# Reshaping a minibinder against the glycosyltransferase EpsF

An arginine stood out on the target, EpsF from Phyllobacteriaceae: a charged loop residue beside a largely hydrophobic patch. The binder was a helical protein of 66 residues. All structures and outcomes described here were computed, and none was tested experimentally.

Target sequence: MRVLYLTEGTYHLDTPIAPILEGMGVSIRVLPIQELRGAGSRNRAMNKVHRYLPSASMVRSIKRAIEDFSPDIIHIGQGRTVALPVMLALRGMPEMPVVFSHGAIEGLNLLSPFDWMTYFNRRITRLLVPSKAHVNNWMGRPLLRRAIGSGRCDVLPHAIAPSPELGETERAALRARYGFAADEIVVGTVCWIRPIKNLAFVADIVRRLGPPFVFAVVGSGSETELERIRQAGGDRLRLLGKIPGARDMMAAFDIFVTPSRLPGESFGLAPAEAMAAGVPVLTMNFGGTAEIIEQGVSGFGLPYDPDAWSGALKLLAGDVERRKAMGLAARERIATSFSPEAIGLNCYHLYANLLRSGAPGFVDRLLVAPVASRQPKSRR

Starting binder: SWREYIKIVMKHASPENAKELKKAVKEGDIAEIFLTAMEVAMDNGNLGFLIDEYYFSDLADYYLYE

The predicted pose of the binder on its target:
Amino acid sequence: MRVLYLTEGTYHLDTPIAPILEGMGVSIRVLPIQELRGAGSRNRAMNKVHRYLPSASMVRSIKRAIEDFSPDIIHIGQGRTVALPVMLALRGMPEMPVVFSHGAIEGLNLLSPFDWMTYFNRRITRLLVPSKAHVNNWMGRPLLRRAIGSGRCDVLPHAIAPSPELGETERAALRARYGFAADEIVVGTVCWIRPIKNLAFVADIVRRLGPPFVFAVVGSGSETELERIRQAGGDRLRLLGKIPGARDMMAAFDIFVTPSRLPGESFGLAPAEAMAAGVPVLTMNFGGTAEIIEQGVSGFGLPYDPDAWSGALKLLAGDVERRKAMGLAARERIATSFSPEAIGLNCYHLYANLLRSGAPGFVDRLLVAPVASRQPKSRR
Amino acid sequence: SWREYIKIVMKHASPENAKELKKAVKEGDIAEIFLTAMEVAMDNGNLGFLIDEYYFSDLADYYLYE
Repeated sequence: MRVLYLTEGTYHLDTPIAPILEGMGVSIRVLPIQELRGAGSRNRAMNKVHRYLPSASMVRSIKRAIEDFSPDIIHIGQGRTVALPVMLALRGMPEMPVVFSHGAIEGLNLLSPFDWMTYFNRRITRLLVPSKAHVNNWMGRPLLRRAIGSGRCDVLPHAIAPSPELGETERAALRARYGFAADEIVVGTVCWIRPIKNLAFVADIVRRLGPPFVFAVVGSGSETELERIRQAGGDRLRLLGKIPGARDMMAAFDIFVTPSRLPGESFGLAPAEAMAAGVPVLTMNFGGTAEIIEQGVSGFGLPYDPDAWSGALKLLAGDVERRKAMGLAARERIATSFSPEAIGLNCYHLYANLLRSGAPGFVDRLLVAPVASRQPKSRR
Repeated sequence: SWREYIKIVMKHASPENAKELKKAVKEGDIAEIFLTAMEVAMDNGNLGFLIDEYYFSDLADYYLYE
């Protein structure tokens, strides 16, 4: 089978799974859209319309790539800016399976032309999202469920590359590099710092717990949000700023936290990477990150309750052997259930099913638009 | 109004795009209406307003309500 994978070039789903798919006999070709734009030719007027308007030359290049490669499946990577030029290029072409991967629980807008040209476009055979929580968030909204179409979403988690296991000397050196004392219990997080990440909640808990706890926060955010976190955490807070390659430092943490508010994370790449580094995770008992952990074994999914979080932190701080065992279980869960091999196999089965189970029958079941009871039926 | 939107897109469309737009409107294919309008905007360079979400509100009303 032949797969053309189009991507924005900043994050590639294919990076960890492409060799797995090739080993299973998939001929996969990755086409980064940024290379079609050129580094210095992107002309942005900083308004919404011009940001999303693709060039005619980009659309022609995509059309040529489809014709030259003759794919059995087109797989669109993350983002409207990739999907839109592909949808334009597919106009007038024979129907074929089209898969669109989406990695964030962001709101879709029934009044947006861009969402109708992409997420709501029935030319796309499958929408892939990284968690059941993501599907449930979309399908719980009746008009959005109609626009997307029931049965058009599949779950494919992100693949997480393994992390090296550090010896005690190497880990101690890593902690010293970031200013963590040997006797400190480092509660850590890595994210784009926004109000939905709810970091002040953990900051206040860690402040109330006091020594030996510290709250280490890696990432950038608005000064308003950073000040809120500072006030909550006091002298227990360590704002480390943006660190390139932050996944490589996660082994310095004792406990990783993701206290995001509803609807939670779509997946939670940072907590999954912390697990790969052998770090137990505390997260809310909702959202996609709750699906990655194994409850009580590799971490805890907790209610939005300061006493529950404080209790879990004290439990893990006071029981070094349990904390270490949870970290090892977290690493094992990533290596078995979220490895490139496991996710690549599931992706292969998704592709094989698309080619086998009859895309025409699936297309015939789909509605063209959101339907009020008075709207005419769509045709195929 | 959404009918004015279709008239403006049709006015600037090539014969091929005008045919596709008429078909998409008759079939109620919202995605194809906007893809055709996007292509018209790209072909003319100065018609970025054809992708304005303000005009989309009338189209949504047509398909969600009478």

Binder helix 3 lay across the patch and met that arginine, R91, through E32, T36 and E39. Helix 4 reached the target's L110–W116 segment.

## 1. L35M

Binder L35, in helix 3, rested against target M87, L88, R91 and M117. Predicted affinity improved with L35M, and the mutant became the running best.

Methionine kept the same partners. Binder E20 gained a salt bridge to target R91 and binder E39 packed against that arginine, while binder M42 lost target P54. A flexible, unbranched side chain may have let the helix settle more comfortably around R91.

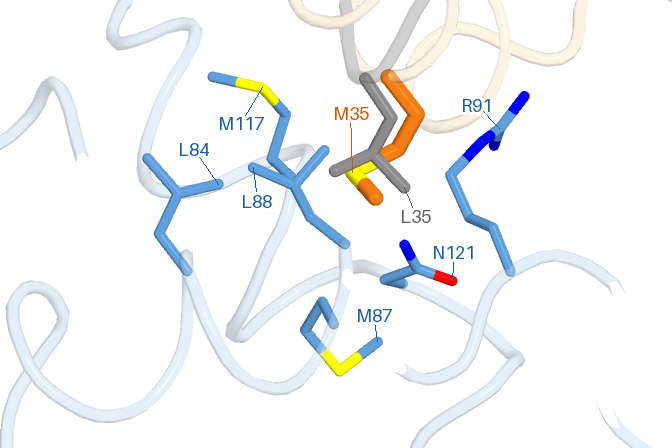
L35M beside target M87, L88, R91 and M117, with the old side chain gray, the new one orange and target residues blue. Dashes in these pictures mark polar contacts in a single prediction; a bond that most other predictions lack is treated as absent in the text.

## 2. F34M

Next door in helix 3, F34 contacted target P113 and M117. According to the model, F34M probably enhanced recognition of the target, and it was carried forward with L35M.

The partners were unchanged, so the contacts did not explain the gain. Methionine perhaps followed this surface more closely than a rigid ring could.

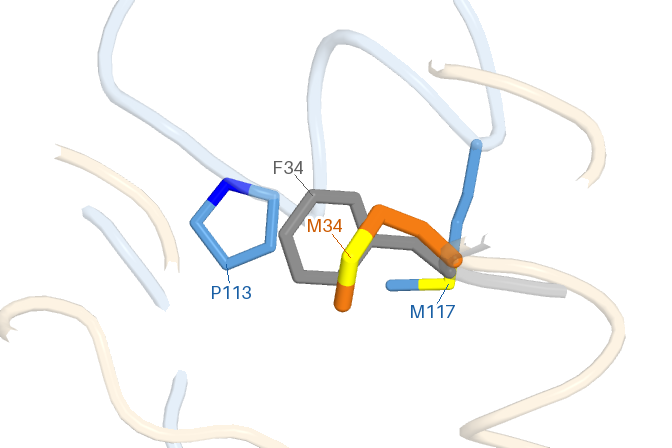
F34M with target P113 and M117.

## 3. I8L+F56A+A60V

I8, in binder helix 1, had no consistent target contact. In helix 4, F56 lay against target L111, S112, P113 and W116, while A60 grazed L110 and L111. The three mutations loosened the binder's predicted grip and were not kept.

A56 retained only target P113. The binder shifted, bringing its V60 and A31 against target W116 and its E53 into a salt bridge with target K48. Loss of the aromatic ring was a plausible cause, although this mutant did not isolate it.

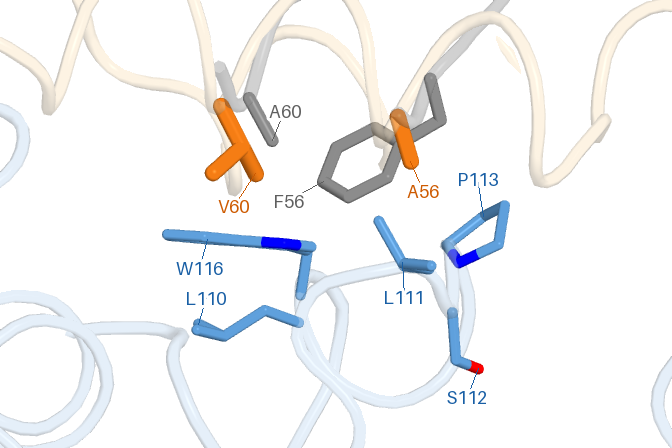
F56A+A60V near target L111, P113 and W116, with the old binder superimposed on the new pose.

## 4. F56Y

This mutation added a hydroxyl to the binder ring that covered target L111, S112, P113 and W116. F56Y appeared to impair predicted binding severely, so phenylalanine stayed.

The mutant could not be placed reliably on the target, leaving no contacts to interpret. The ring's tip may have had neither room nor a hydrogen-bonding partner for a polar group.

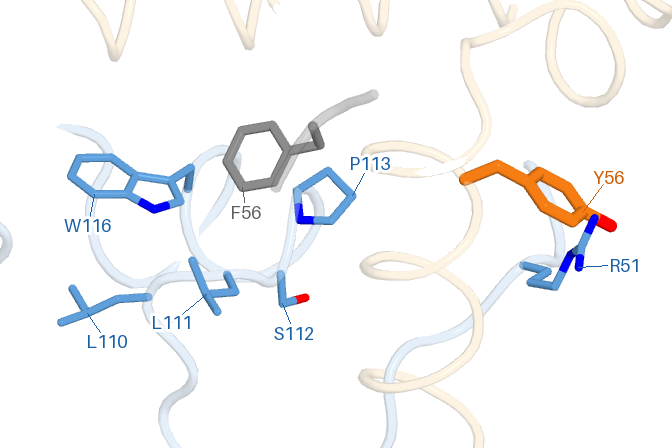
F56Y overlaid on the earlier pose, beside target L111, S112, P113 and W116.

## 5. A60V

Binder A60, which skimmed target L110 and L111 from helix 4, was now mutated alone. Computed affinity was essentially unaltered by A60V, and the running best stood.

Valine brushed the same leucines and target W116. In a shifted pose, binder L47 met target L53 and binder L64 packed against target R146, but binder I51 lost target F114. These changes may have offset one another. The result also suggested that A60V alone had not caused the decline in mutant 3.

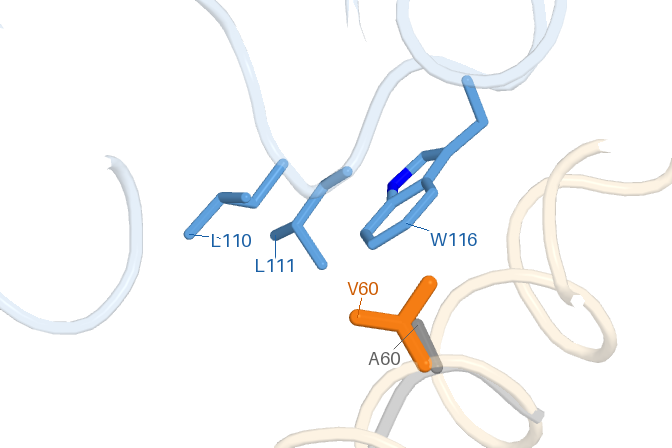
A60V near target L110, L111 and W116, with the old binder superimposed on the new pose.

## 6. L64F+Y65A

In the binder's terminal loop, L64 touched target W116 and made a backbone hydrogen bond to R146, while Y65 leaned on target L143. In the model, L64F+Y65A probably impaired recognition, and the pair was dropped.

F64 preserved the leucine's interactions and added packing with target R146 and A147, whereas A65 had no lasting contact. Losing the tyrosine may have outweighed the gain, or the phenylalanine may have fitted awkwardly.

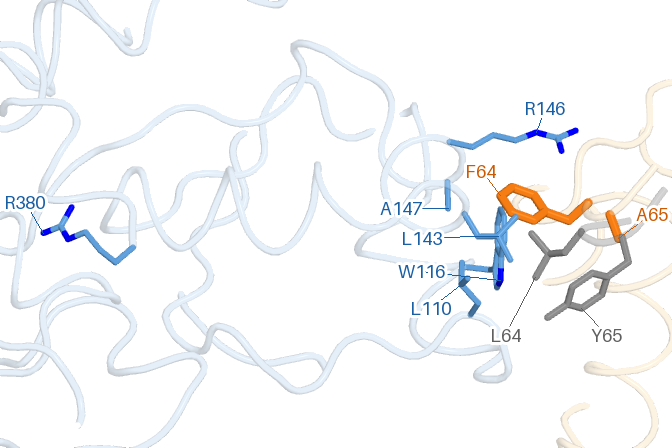
L64F+Y65A with target W116, L143, R146 and A147.

## 7. F56L+Y63R+Y65D

Binder F56 covered target L111–P113 and W116; Y63, also in helix 4, only just reached target R146; and loop residue Y65 met target L143. With all three replaced, the modelled grip was greatly loosened, and the running best was retained.

No trustworthy pose emerged. The outcome was consistent with a need for phenylalanine at position 56, but exchanging two tyrosines for charged residues could also have been responsible.

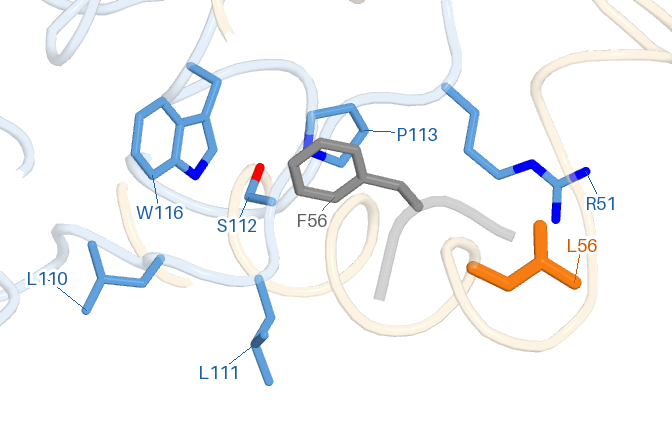
F56L overlaid on the earlier pose, near target L111, S112, P113 and W116.

## 8. L47Y

L47, in the binder loop after helix 3, had no regular partner on the target. L47Y appeared to have little effect on predicted binding and was not adopted.

Tyrosine lay against target L53 and hydrogen-bonded to the backbone of P54, but the pose moved and binder I51 lost target P113. A new hydrogen bond need not bring a net gain, since both partners must first give up water.

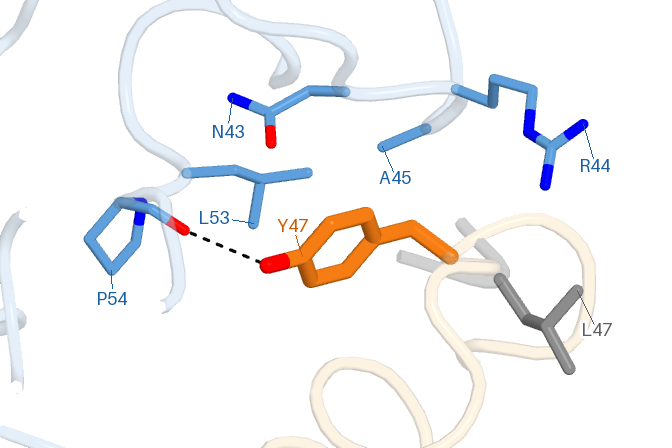
L47Y beside target L53 and P54, with the old binder superimposed on the new pose.

## 9. G45D+S57K

Binder loop residue G45 made no sustained contact, and S57 in helix 4 lightly touched target L111. Predicted affinity rose with G45D+S57K, and both mutations joined L35M and F34M in the running best.

Neither new side chain engaged the target steadily. As the pose shifted, binder E20 lost its salt bridge to target R91 and binder I51 lost target P113, so the contacts offered no explanation. Altered loop flexibility, helix stability or long-range electrostatics might have contributed.

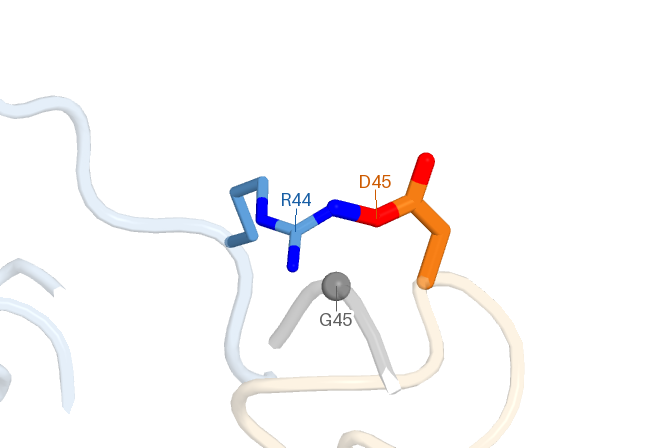
G45D near target R44, with the old binder superimposed on the new pose.

## 10. I51L

Binder loop residue I51 now sat against target L53 and F114. By the model's estimate, I51L probably impaired recognition substantially, and isoleucine was kept.

Leucine merely grazed target L53. In the altered pose, binder M38 exchanged target P54 for F114, and binder Y65 left target L143. Because these isomers differ only in where they branch, shape seemed to matter here beyond hydrophobicity.

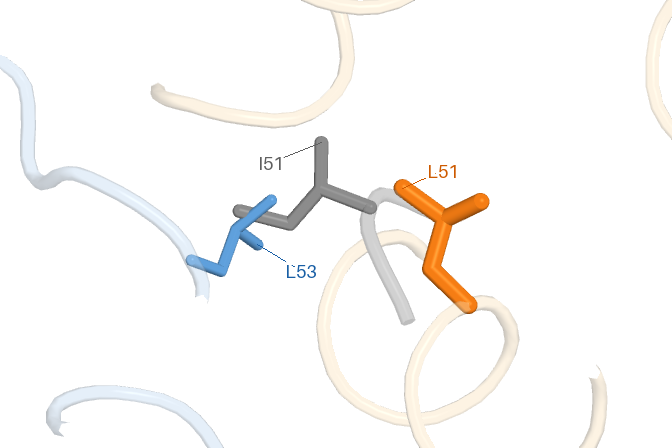
I51L beside target L53, with the old binder superimposed on the new pose.

## 11. A31L

A31, early in binder helix 3, was tucked against target N121. Replacing it with leucine sharply weakened the computed grip, and the mutation was discarded.

The model found no dependable placement for this mutant. Most likely, a space suited to a methyl group could not hold leucine without pushing the helix away.

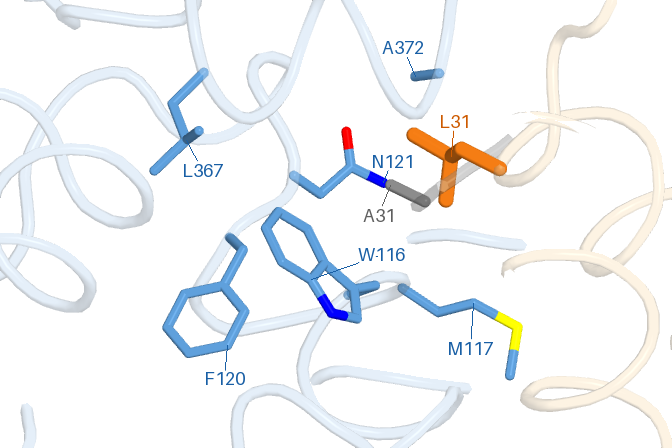
A31L among target W116, M117, F120 and N121.

## 12. M42V+L47Y+A60V

Binder M42, in helix 3, contacted target P54 and A56. Loop residue L47 lacked a steady partner, and A60 in helix 4 skimmed target L110 and L111. Together, the mutations appeared to improve predicted binding, and all three entered the running best.

V42 fitted against target P54, S55 and A56, Y47 again engaged target L53 and the P54 backbone, and V60 rested on target L111. The binder shifted: its E20 regained the salt bridge to target R91, and its T36 hydrogen-bonded to that arginine. Binder M38 traded target P54 for L84, and binder I51 lost target F114.

L47Y and A60V had each been roughly neutral in an earlier background. The compact V42 may have allowed them to contribute, but M42V was never tested alone, so the gain belonged to the combination.

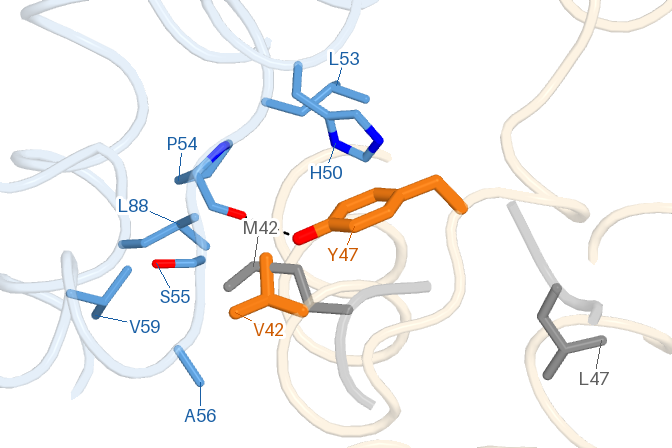
M42V+L47Y with target L53, P54, S55 and A56.

## 13. E39N+Y63A+Y65H

Binder E39, in helix 3, packed against target R91 and formed a salt bridge with it. Y63 in helix 4 brushed target V371, and loop residue Y65 no longer had a stable contact. Predicted affinity was badly compromised in this mutant, leaving the running best unchanged.

N39 still touched R91 but lacked the charge for a salt bridge, while A63 and H65 only grazed target R146. The pose shifted, moving binder V60 from target L111 to W116 and giving binder L64 packing and a backbone hydrogen bond with R146. The lost charge pair was a likely cause, though the tyrosine mutations could not be excluded.

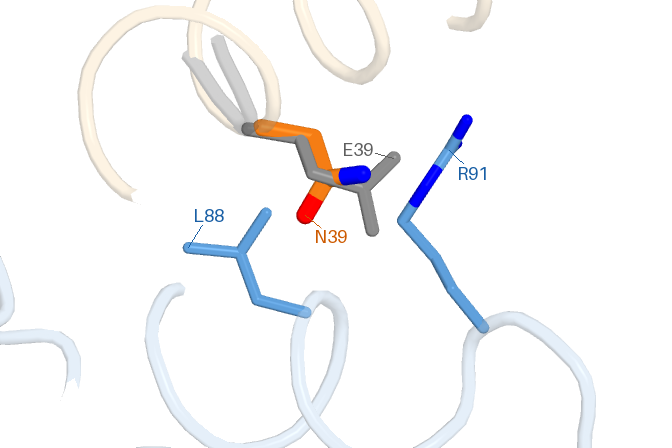
E39N with target L88 and R91.

## What the predictions favored

The best design overall was mutant 12, which carried F34M+L35M+M42V+G45D+L47Y+S57K+A60V and was predicted to bind far better than the starting binder.

Final binder: SWREYIKIVMKHASPENAKELKKAVKEGDIAEIMMTAMEVAVDNDNYGFLIDEYYFKDLVDYYLYE

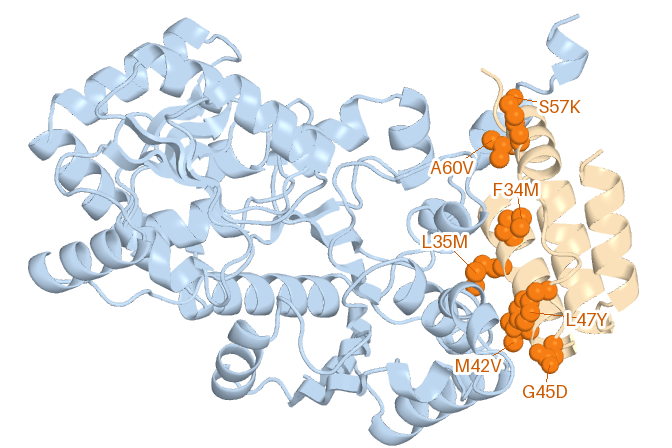
The final complex, with the target pale blue, the binder pale orange and the mutated side chains as orange spheres.

The predictions favored a binder whose helix 3 laid flexible hydrophobic residues (M34, M35 and M38) around target L88 and M117, kept position 31 small, and joined E20 in surrounding target R91 with acidic and polar groups (E32, T36 and E39). Beyond that helix, they favored isoleucine at binder position 51 and phenylalanine at 56, both near target P113. Binder V42, Y47 and V60 were supported only as a set, as were D45 and K57.

The clearest things to avoid were bulk at binder position 31, leucine at 51 and tyrosine at 56. Combined mutants also cautioned, less conclusively, against shrinking F56, neutralizing E39 or replacing Y65.